Side-chain replacements in a minibinder against a DUF3052 domain-containing protein

The binder covers a mixed surface on a bacterial DUF3052 domain-containing protein. A patch of strands carries nonpolar side chains alongside charged ones, and it is bordered by charged helices and a tyrosine-bearing loop near the N-terminus. The binder is a helical minibinder of 87 residues. All structures and binding outcomes described here are predicted, and none is an experimental observation.

Target sequence: MTSGYSGTPLAKKLGYKPAMRAAVLGAPNDYKNWLEPLPDGVEFGVDDPELVHIFATERAVLETAMTHWRGALRSDGMVWVSWPKKASKVPTDITEDVIREVCLPLGFVDVKVCAVSNVWSGLKLVVRKELR

Starting binder: NVVEELLRLLDIILRLFNIMMNSGSAKREFKAYVRELVRVARASGDRNYIRHVEFIENAIYRYDNLGEIEALEDLFNSLAEFKSSLQ

Structure prediction before any mutation:
Amino acid sequence: MTSGYSGTPLAKKLGYKPAMRAAVLGAPNDYKNWLEPLPDGVEFGVDDPELVHIFATERAVLETAMTHWRGALRSDGMVWVSWPKKASKVPTDITEDVIREVCLPLGFVDVKVCAVSNVWSGLKLVVRKELR
Amino acid sequence: NVVEELLRLLDIILRLFNIMMNSGSAKREFKAYVRELVRVARASGDRNYIRHVEFIENAIYRYDNLGEIEALEDLFNSLAEFKSSLQ
């Protein structure tokens, strides 16, 4: 869907790799279409994901999901949090401040941003190195 | 206002980014406008604007100082997302 400066596919922007184990929560139906072309062998909905992508519009949903993944994510895994852009007018109580208020106290650090679609922003989080 | 100034700077910076990538020129001008973007963002005191310019600065450092070609994509994504976040 959204391309980088040289037509970079969304899957590459998000860090999908061949044979990667992934989990997705709350994604729009078109999400997997947006990822095309997907690296070979990526599996969704499997144990021990390396990449988790959470789409959230409500703070409570984000809190529950991030608390879960803080305990369940591999220490070298990544979480993308996506929330609606202001211009999309999708109702949400999530802002950049809310994401950091929820995630940083759990031990995450934000490391990258990108657009996921015309509607959704993305913020990449990883567990702080000193907590692994 | 701060948002209008940031948007104006980001529009210029993105145009200069395209010139750099297509022709290899305008790097000095690109960096000058990024420095002004950083100055405006920091002067605002808004921690979200400041975090956005930190992502941009990190990508520039990785490309210029560490030779990481992949950082150019991160630089573009950071610039584009900062602009989008203001609209």
């Amino acid at each position: 869907m959204t391309s980088g400066y040289s037509g970079t596919p969304l899957a590459k922007k998000l860090g999908y790799k061949p044979a990667m184990r992934a989990a997705v929560l709350g994604a729009p139906n078109d999400y997997k279409n947006w990822l095309e072309p997907l690296p070979d062998g990526v599996e969704f909905g499997v144990d021990d994901p390396e990449l988790v992508h959470i789409f959230a519009t409500e703070r409570a949903v984000l809190e529950t999901a991030m608390t879960h993944w803080r305990g369940a994510l591999r220490s070298d895994g990544m979480v993308w949090v996506s929330w609606p852009k202001k211009a999309s007018k999708v109702p949400t109580d999530i802002t950049e401040d809310v994401i950091r208020e929820v995630c940083l106290p759990l031990g995450f650090v934000d490391v990258k941003v990108c657009a996921v679609s015309n509607v959704w922003s993305g913020l990449k989080l990883v567990v702080r190195k000193e907590l692994r | 206002n701060v948002v209008e100034e940031l948007l104006r700077l980001l529009d210029i910076i993105l145009r200069l980014f395209n010139i750099m990538m297509n022709s290899g020129s305008a790097k000095r001008e690109f960096k000058a406008y990024v420095r002004e973007l950083v100055r405006v963002a920091r002067a605002s005191g808004d921690r979200n604007y400041i975090r956005h310019v930190e992502f941009i600065e990190n990508a520039i450092y990785r490309y210029d100082n560490l030779g990481e070609i992949e950082a150019l994509e991160d630089l573009f994504n950071s610039l584009a997302e900062f602009k989008s976040s203001l609209q």

At the start, binder helix 3 meets target E96, D97 and R100 and the strand from D110 to V113. Helix 4 contacts the strands, target K85 and the N-terminal loop, while helix 1 reaches target Y5. Each round makes a replacement in the working design, the best one so far, and is judged against it.

1. S78V gives a poorer predicted binder. In helix 4, serine only grazes target V113, whereas valine packs against it. Binder E73 gains a hydrogen bond to target S6, but binder H52 loses target E96 and binder F55 loses target L123. The new packing may come at the expense of the fit of helix 3.

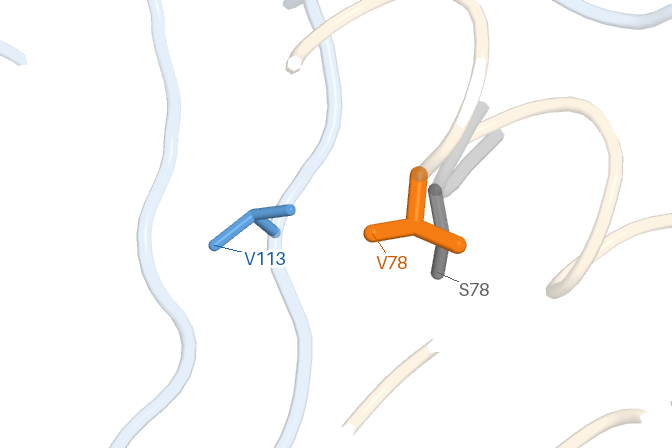
S78V beside target V113, with the old side chain in gray, the new one in orange and the target residue in blue. Dashes in these pictures mark polar contacts in a single prediction; the description keeps to bonds found in a majority of the models.

2. With S78A, the design is a poorer predicted binder. Alanine, like serine, makes only marginal contact with target V113. The bond from binder E73 to target S6 appears again, and binder F55 no longer rests against target K112. The serine hydroxyl may matter, although the contacts do not show how.

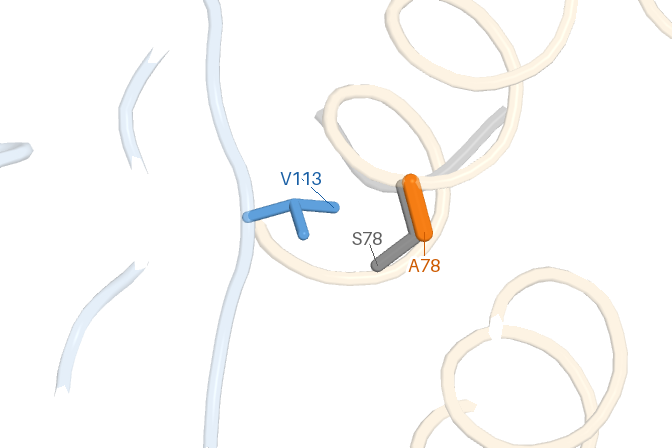
S78A beside target V113.

3. F17Y produces a poorer predicted binder. The helix 1 phenylalanine lies against target Y5, but tyrosine keeps no steady target contact. Binder E81 gains packing with target A115, while binder F55 loses it with target K112. The added hydroxyl may be hard to accommodate with the ring held against Y5.

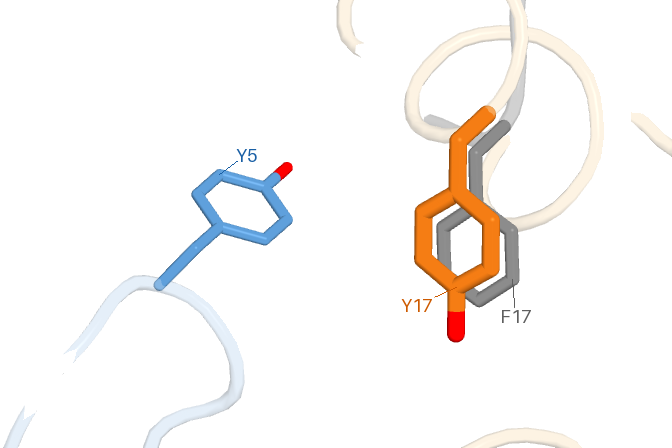
F17Y with target Y5.

4. The F55L variant is a far poorer predicted binder. From helix 3, phenylalanine spans target D110, V111, K112, V113 and L123. With leucine, the binder cannot be placed reliably on the target, so its contacts are unknown. A broad aromatic ring probably covers these strands better than a smaller, branched side chain.

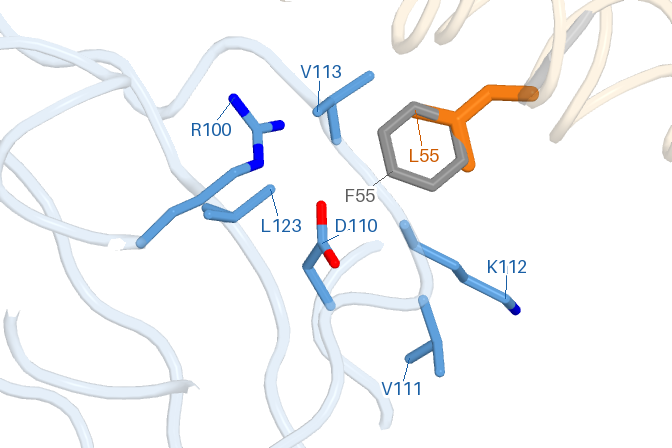
F55L laid onto the earlier design's pose, with target R100, D110 to V113 and L123.

5. E73H makes a much poorer predicted binder. The helix 4 glutamate touches target T8 and hydrogen-bonds to it, while the histidine variant has no dependable binding arrangement. A flexible, negatively charged hydrogen-bond acceptor may suit this loop better than a largely neutral ring.

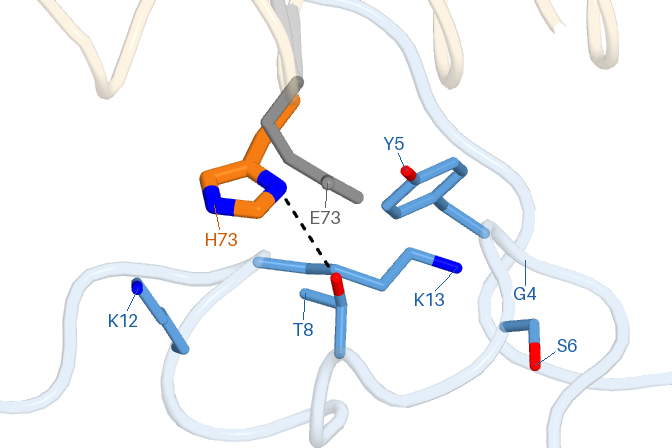
E73H with target G4, Y5, S6, T8, K12 and K13.

6. After D74Q, the design is a far poorer predicted binder. Aspartate in helix 4 forms a salt bridge with target K112, and with glutamine the position of the binder becomes uncertain. A neutral amide cannot balance the lysine's charge, which is a likely source of the loss.

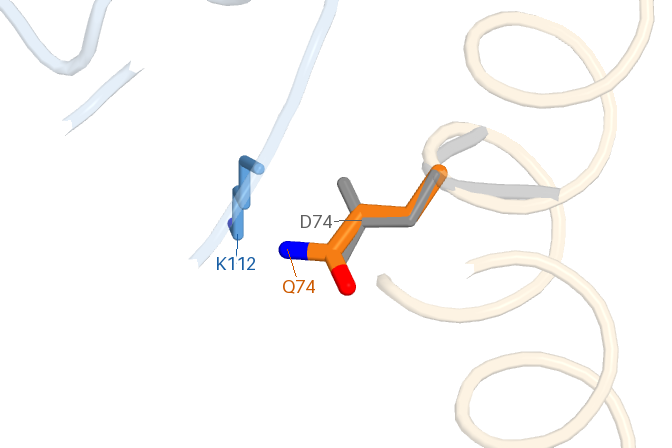
D74Q laid onto the earlier design's pose, with target K112.

7. S78L yields a much poorer predicted binder. Serine sits just within reach of target V113, and no trustworthy complex emerges with leucine. Alanine, valine and leucine all fall short, suggesting that the site prefers a polar residue and that leucine's bulk adds a further cost. The starting binder remains the working design.

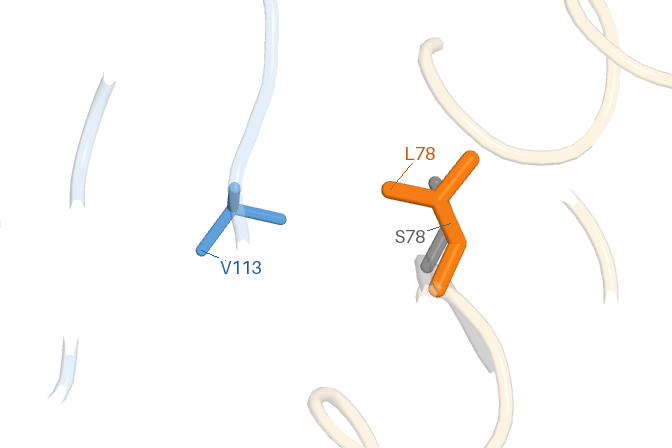
S78L beside target V113.

8. S84D gives a better predicted binder. Near the end of helix 4, serine's hydrogen bond to target K85 becomes a salt bridge, and binder E81 adds packing against target A115. Aspartate is still short but complements the lysine's charge, which plausibly explains the gain. S84D enters the working design.

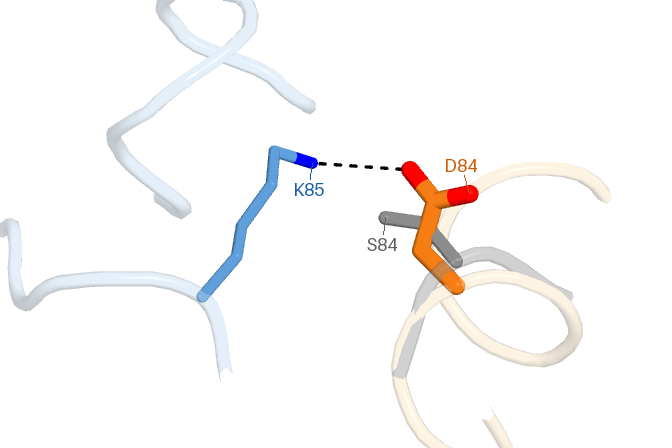
S84D with target K85.

9. With F55N, the design is a far poorer predicted binder. The ring that covers target D110 to V113 and L123 gives way to a small polar amide, and the complex can no longer be modelled with confidence. As with leucine, reduced nonpolar coverage of the strands is the likely cause.

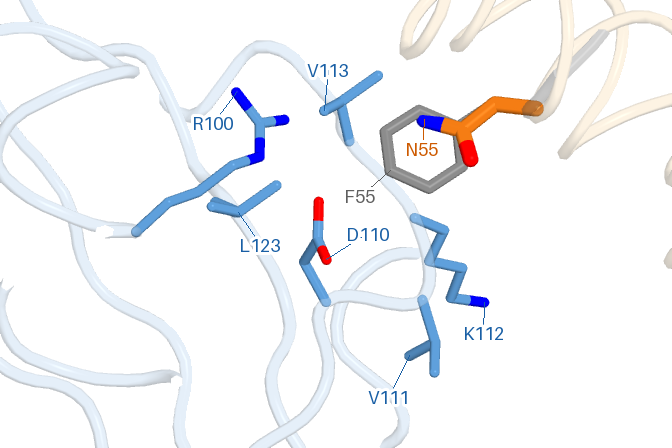
F55N laid onto the earlier design's pose, with target R100, D110 to V113 and L123.

10. R51T results in a much poorer predicted binder. The helix 3 arginine lies against target R100, despite their like charges, and engages target D110 through a salt bridge and a hydrogen bond to its backbone. Threonine retains only the R100 contact, and binder E81 loses its packing with target A115. The D110 interactions appear to outweigh any repulsion from R100.

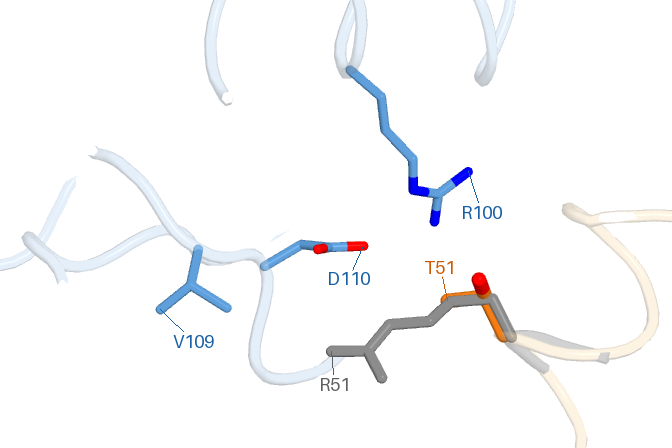
R51T with target R100, V109 and D110.

11. The R51N variant is a poorer predicted binder. Asparagine touches target R100 but makes neither bond to target D110, consistent with its shorter reach and lack of charge. Elsewhere, binder R47 loses its salt bridge to target D97, and binder E73 gains a hydrogen bond to target S6.

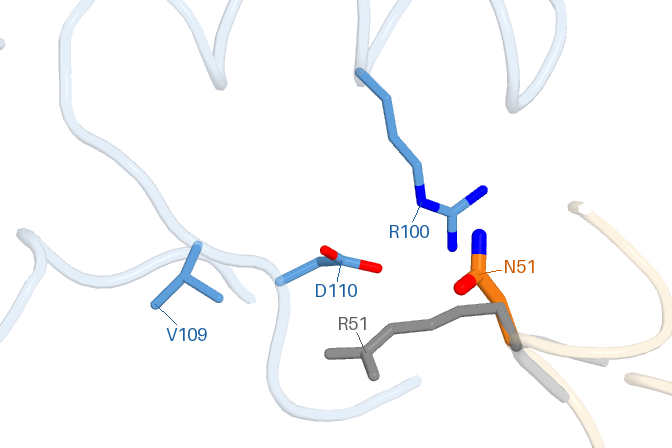
R51N with target R100, V109 and D110.

12. R51V makes a far poorer predicted binder. Valine also keeps target R100 and gives up target D110, and the bridge from binder R47 to target D97 again disappears. Loss of D110 is common to threonine, asparagine and valine, although the contacts do not explain why asparagine costs less. R51 stays.

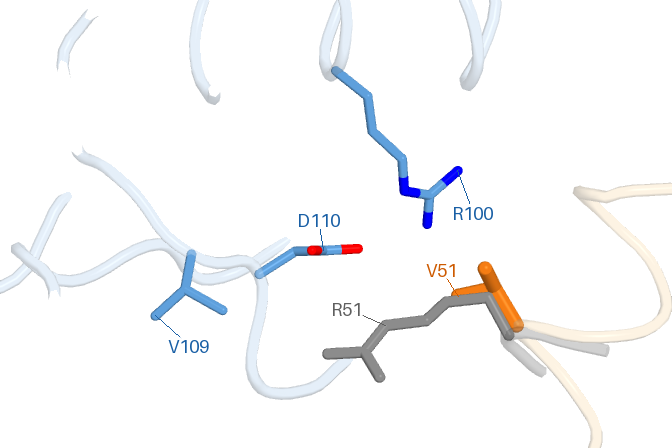
R51V with target R100, V109 and D110.

13. N48W gives a much poorer predicted binder. In helix 3, asparagine hydrogen-bonds to target D97 and R100. Tryptophan spreads over target E96, D97 and R100 but bonds only to D97. Packing is also lost between binder R51, H52 and E81 and target R100, E96 and A115, respectively. The large ring may unsettle its neighbors on this charged helix.

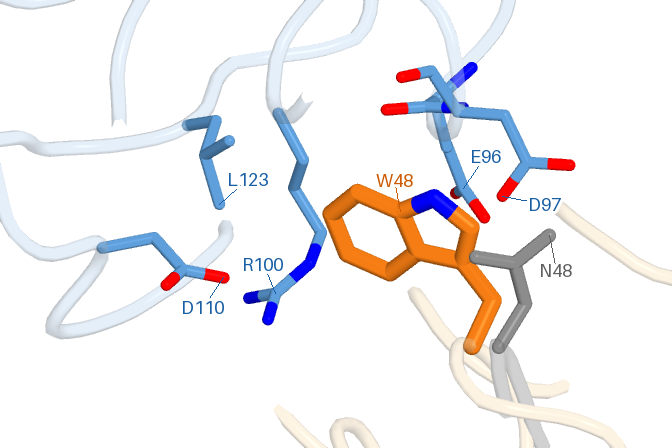
N48W with target E96, D97, R100, D110 and L123.

14. F55L, now made in the design carrying S84D, is a poorer predicted binder. This time the complex can be modelled, and leucine reaches target V111 and V113 but misses D110, K112 and L123. The smaller footprint supports the inference that this position needs breadth as well as nonpolar character.

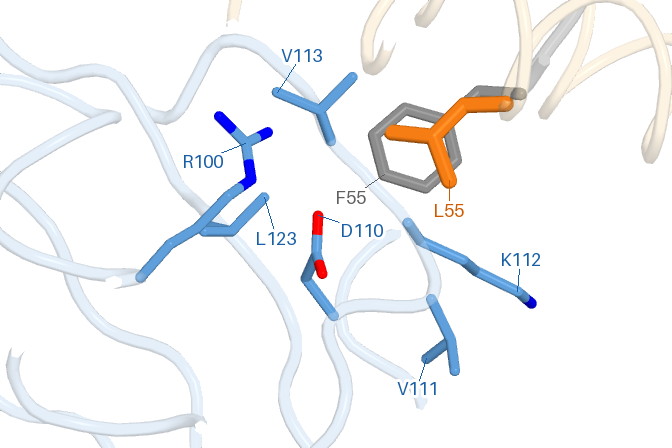
F55L with target R100, D110 to V113 and L123.

15. F76Y leaves predicted binding about the same. Either ring on helix 4 rests against target G4 and Y5, and the hydroxyl adds no hydrogen bond to the target. The change that is costly at binder position 17 is thus tolerated here, but the working design keeps F76.

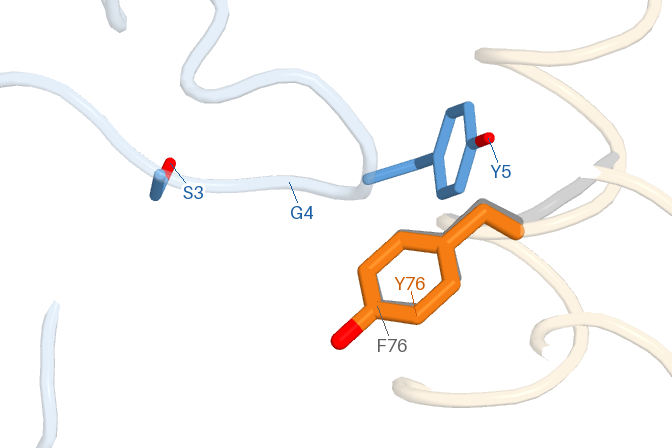
F76Y with target S3, G4 and Y5.

16. With N77D, the design is a better predicted binder. Aspartate preserves asparagine's contact with target C114 and adds packing and a salt bridge with target K13. Binder E73, a turn away on helix 4, now also touches and pairs with K13. Because the side chain's shape hardly changes, the added charge is the probable cause. N77D joins S84D in the working design.

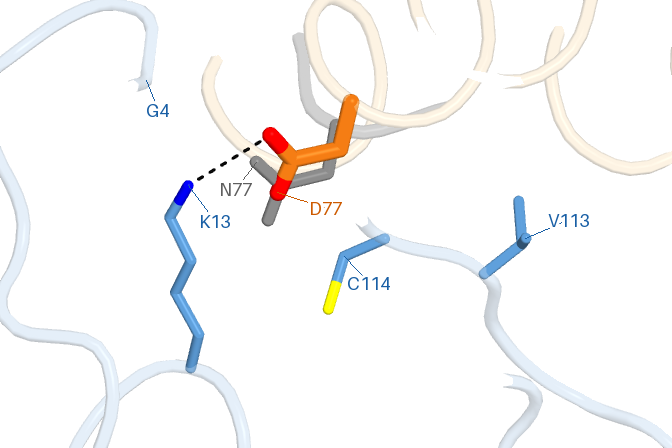
N77D with target G4, K13, V113 and C114.

17. R28P yields a comparable predicted binder. Neither arginine nor proline at this helix 2 position has a lasting contact with the target, which may explain the indifference. Proline often disrupts helices, but no clear penalty appears here. The replacement is not kept.

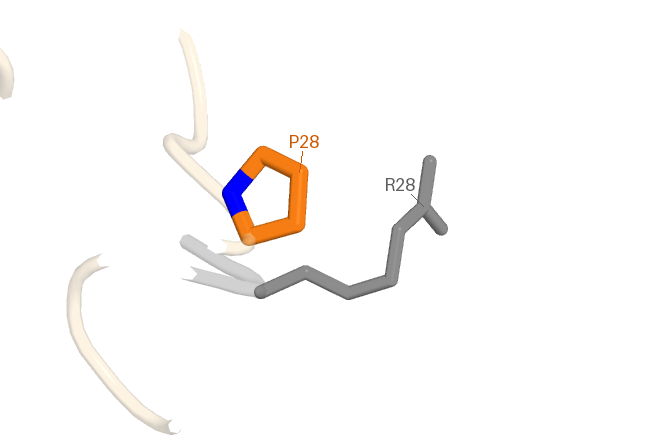
R28P, with no target residue close enough to be drawn.

18. The N58D variant is neither a clearly better nor a clearly poorer predicted binder. Neither side chain at this helix 3 position steadily contacts the target, and binder E81 trades packing with target A115 for S121. An added negative charge seems to offer little without a partner, and N58 stays.

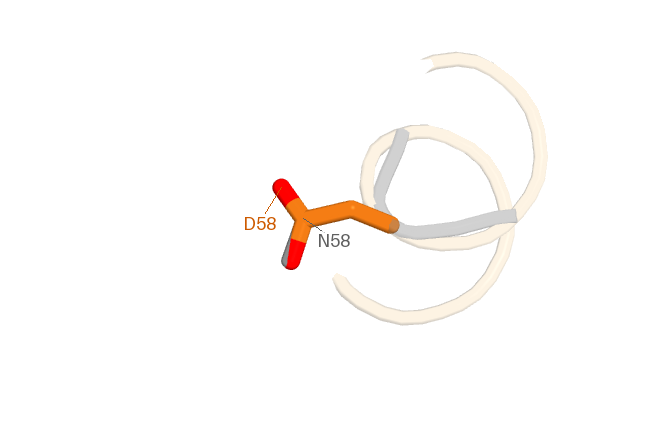
N58D, with no target residue close enough to be drawn.

The best design overall is N77D/S84D. It is a far better predicted binder than the start, and its interface is modelled with confidence.

Final binder: NVVEELLRLLDIILRLFNIMMNSGSAKREFKAYVRELVRVARASGDRNYIRHVEFIENAIYRYDNLGEIEALEDLFDSLAEFKDSLQ

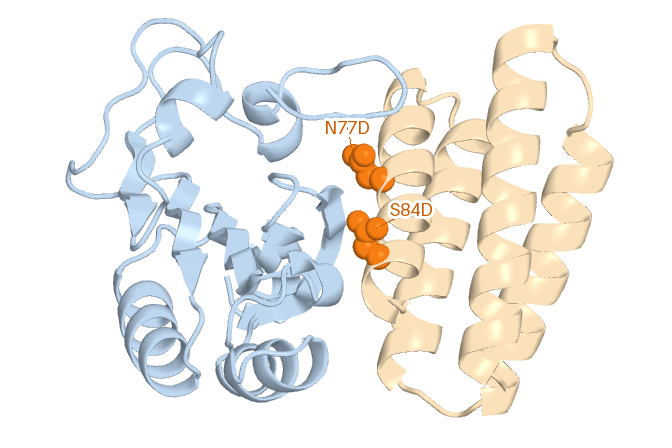
The whole final complex, with the target in pale blue, the binder in pale orange and the N77D/S84D side chains as orange spheres.

Against this target, the predictions favor an aromatic center flanked by matched charges. On binder helix 3, F55 supplies a broad ring for the target strands, and R51 supplies a long, positive side chain for target D110. Binder N48 offers a compact hydrogen-bonding group to target D97 and R100. At target Y5, binder position 17 favors phenylalanine over tyrosine, while position 76 accepts either.

On helix 4, the predictions favor an acidic face opposite the target's lysines: binder E73 and D77 pair with K13, D74 with K112, and E81 and D84 with K85. Binder E81 is not tested by replacement, nor are M21 and H52, which meet target Y5 and E96. The changes to avoid are smaller side chains at binder positions 51 and 55, a bulky ring at 48, loss of the acid at 73 or 74, and nonpolar residues in place of S78. New acidic residues improve predicted binding where a target lysine lies within reach.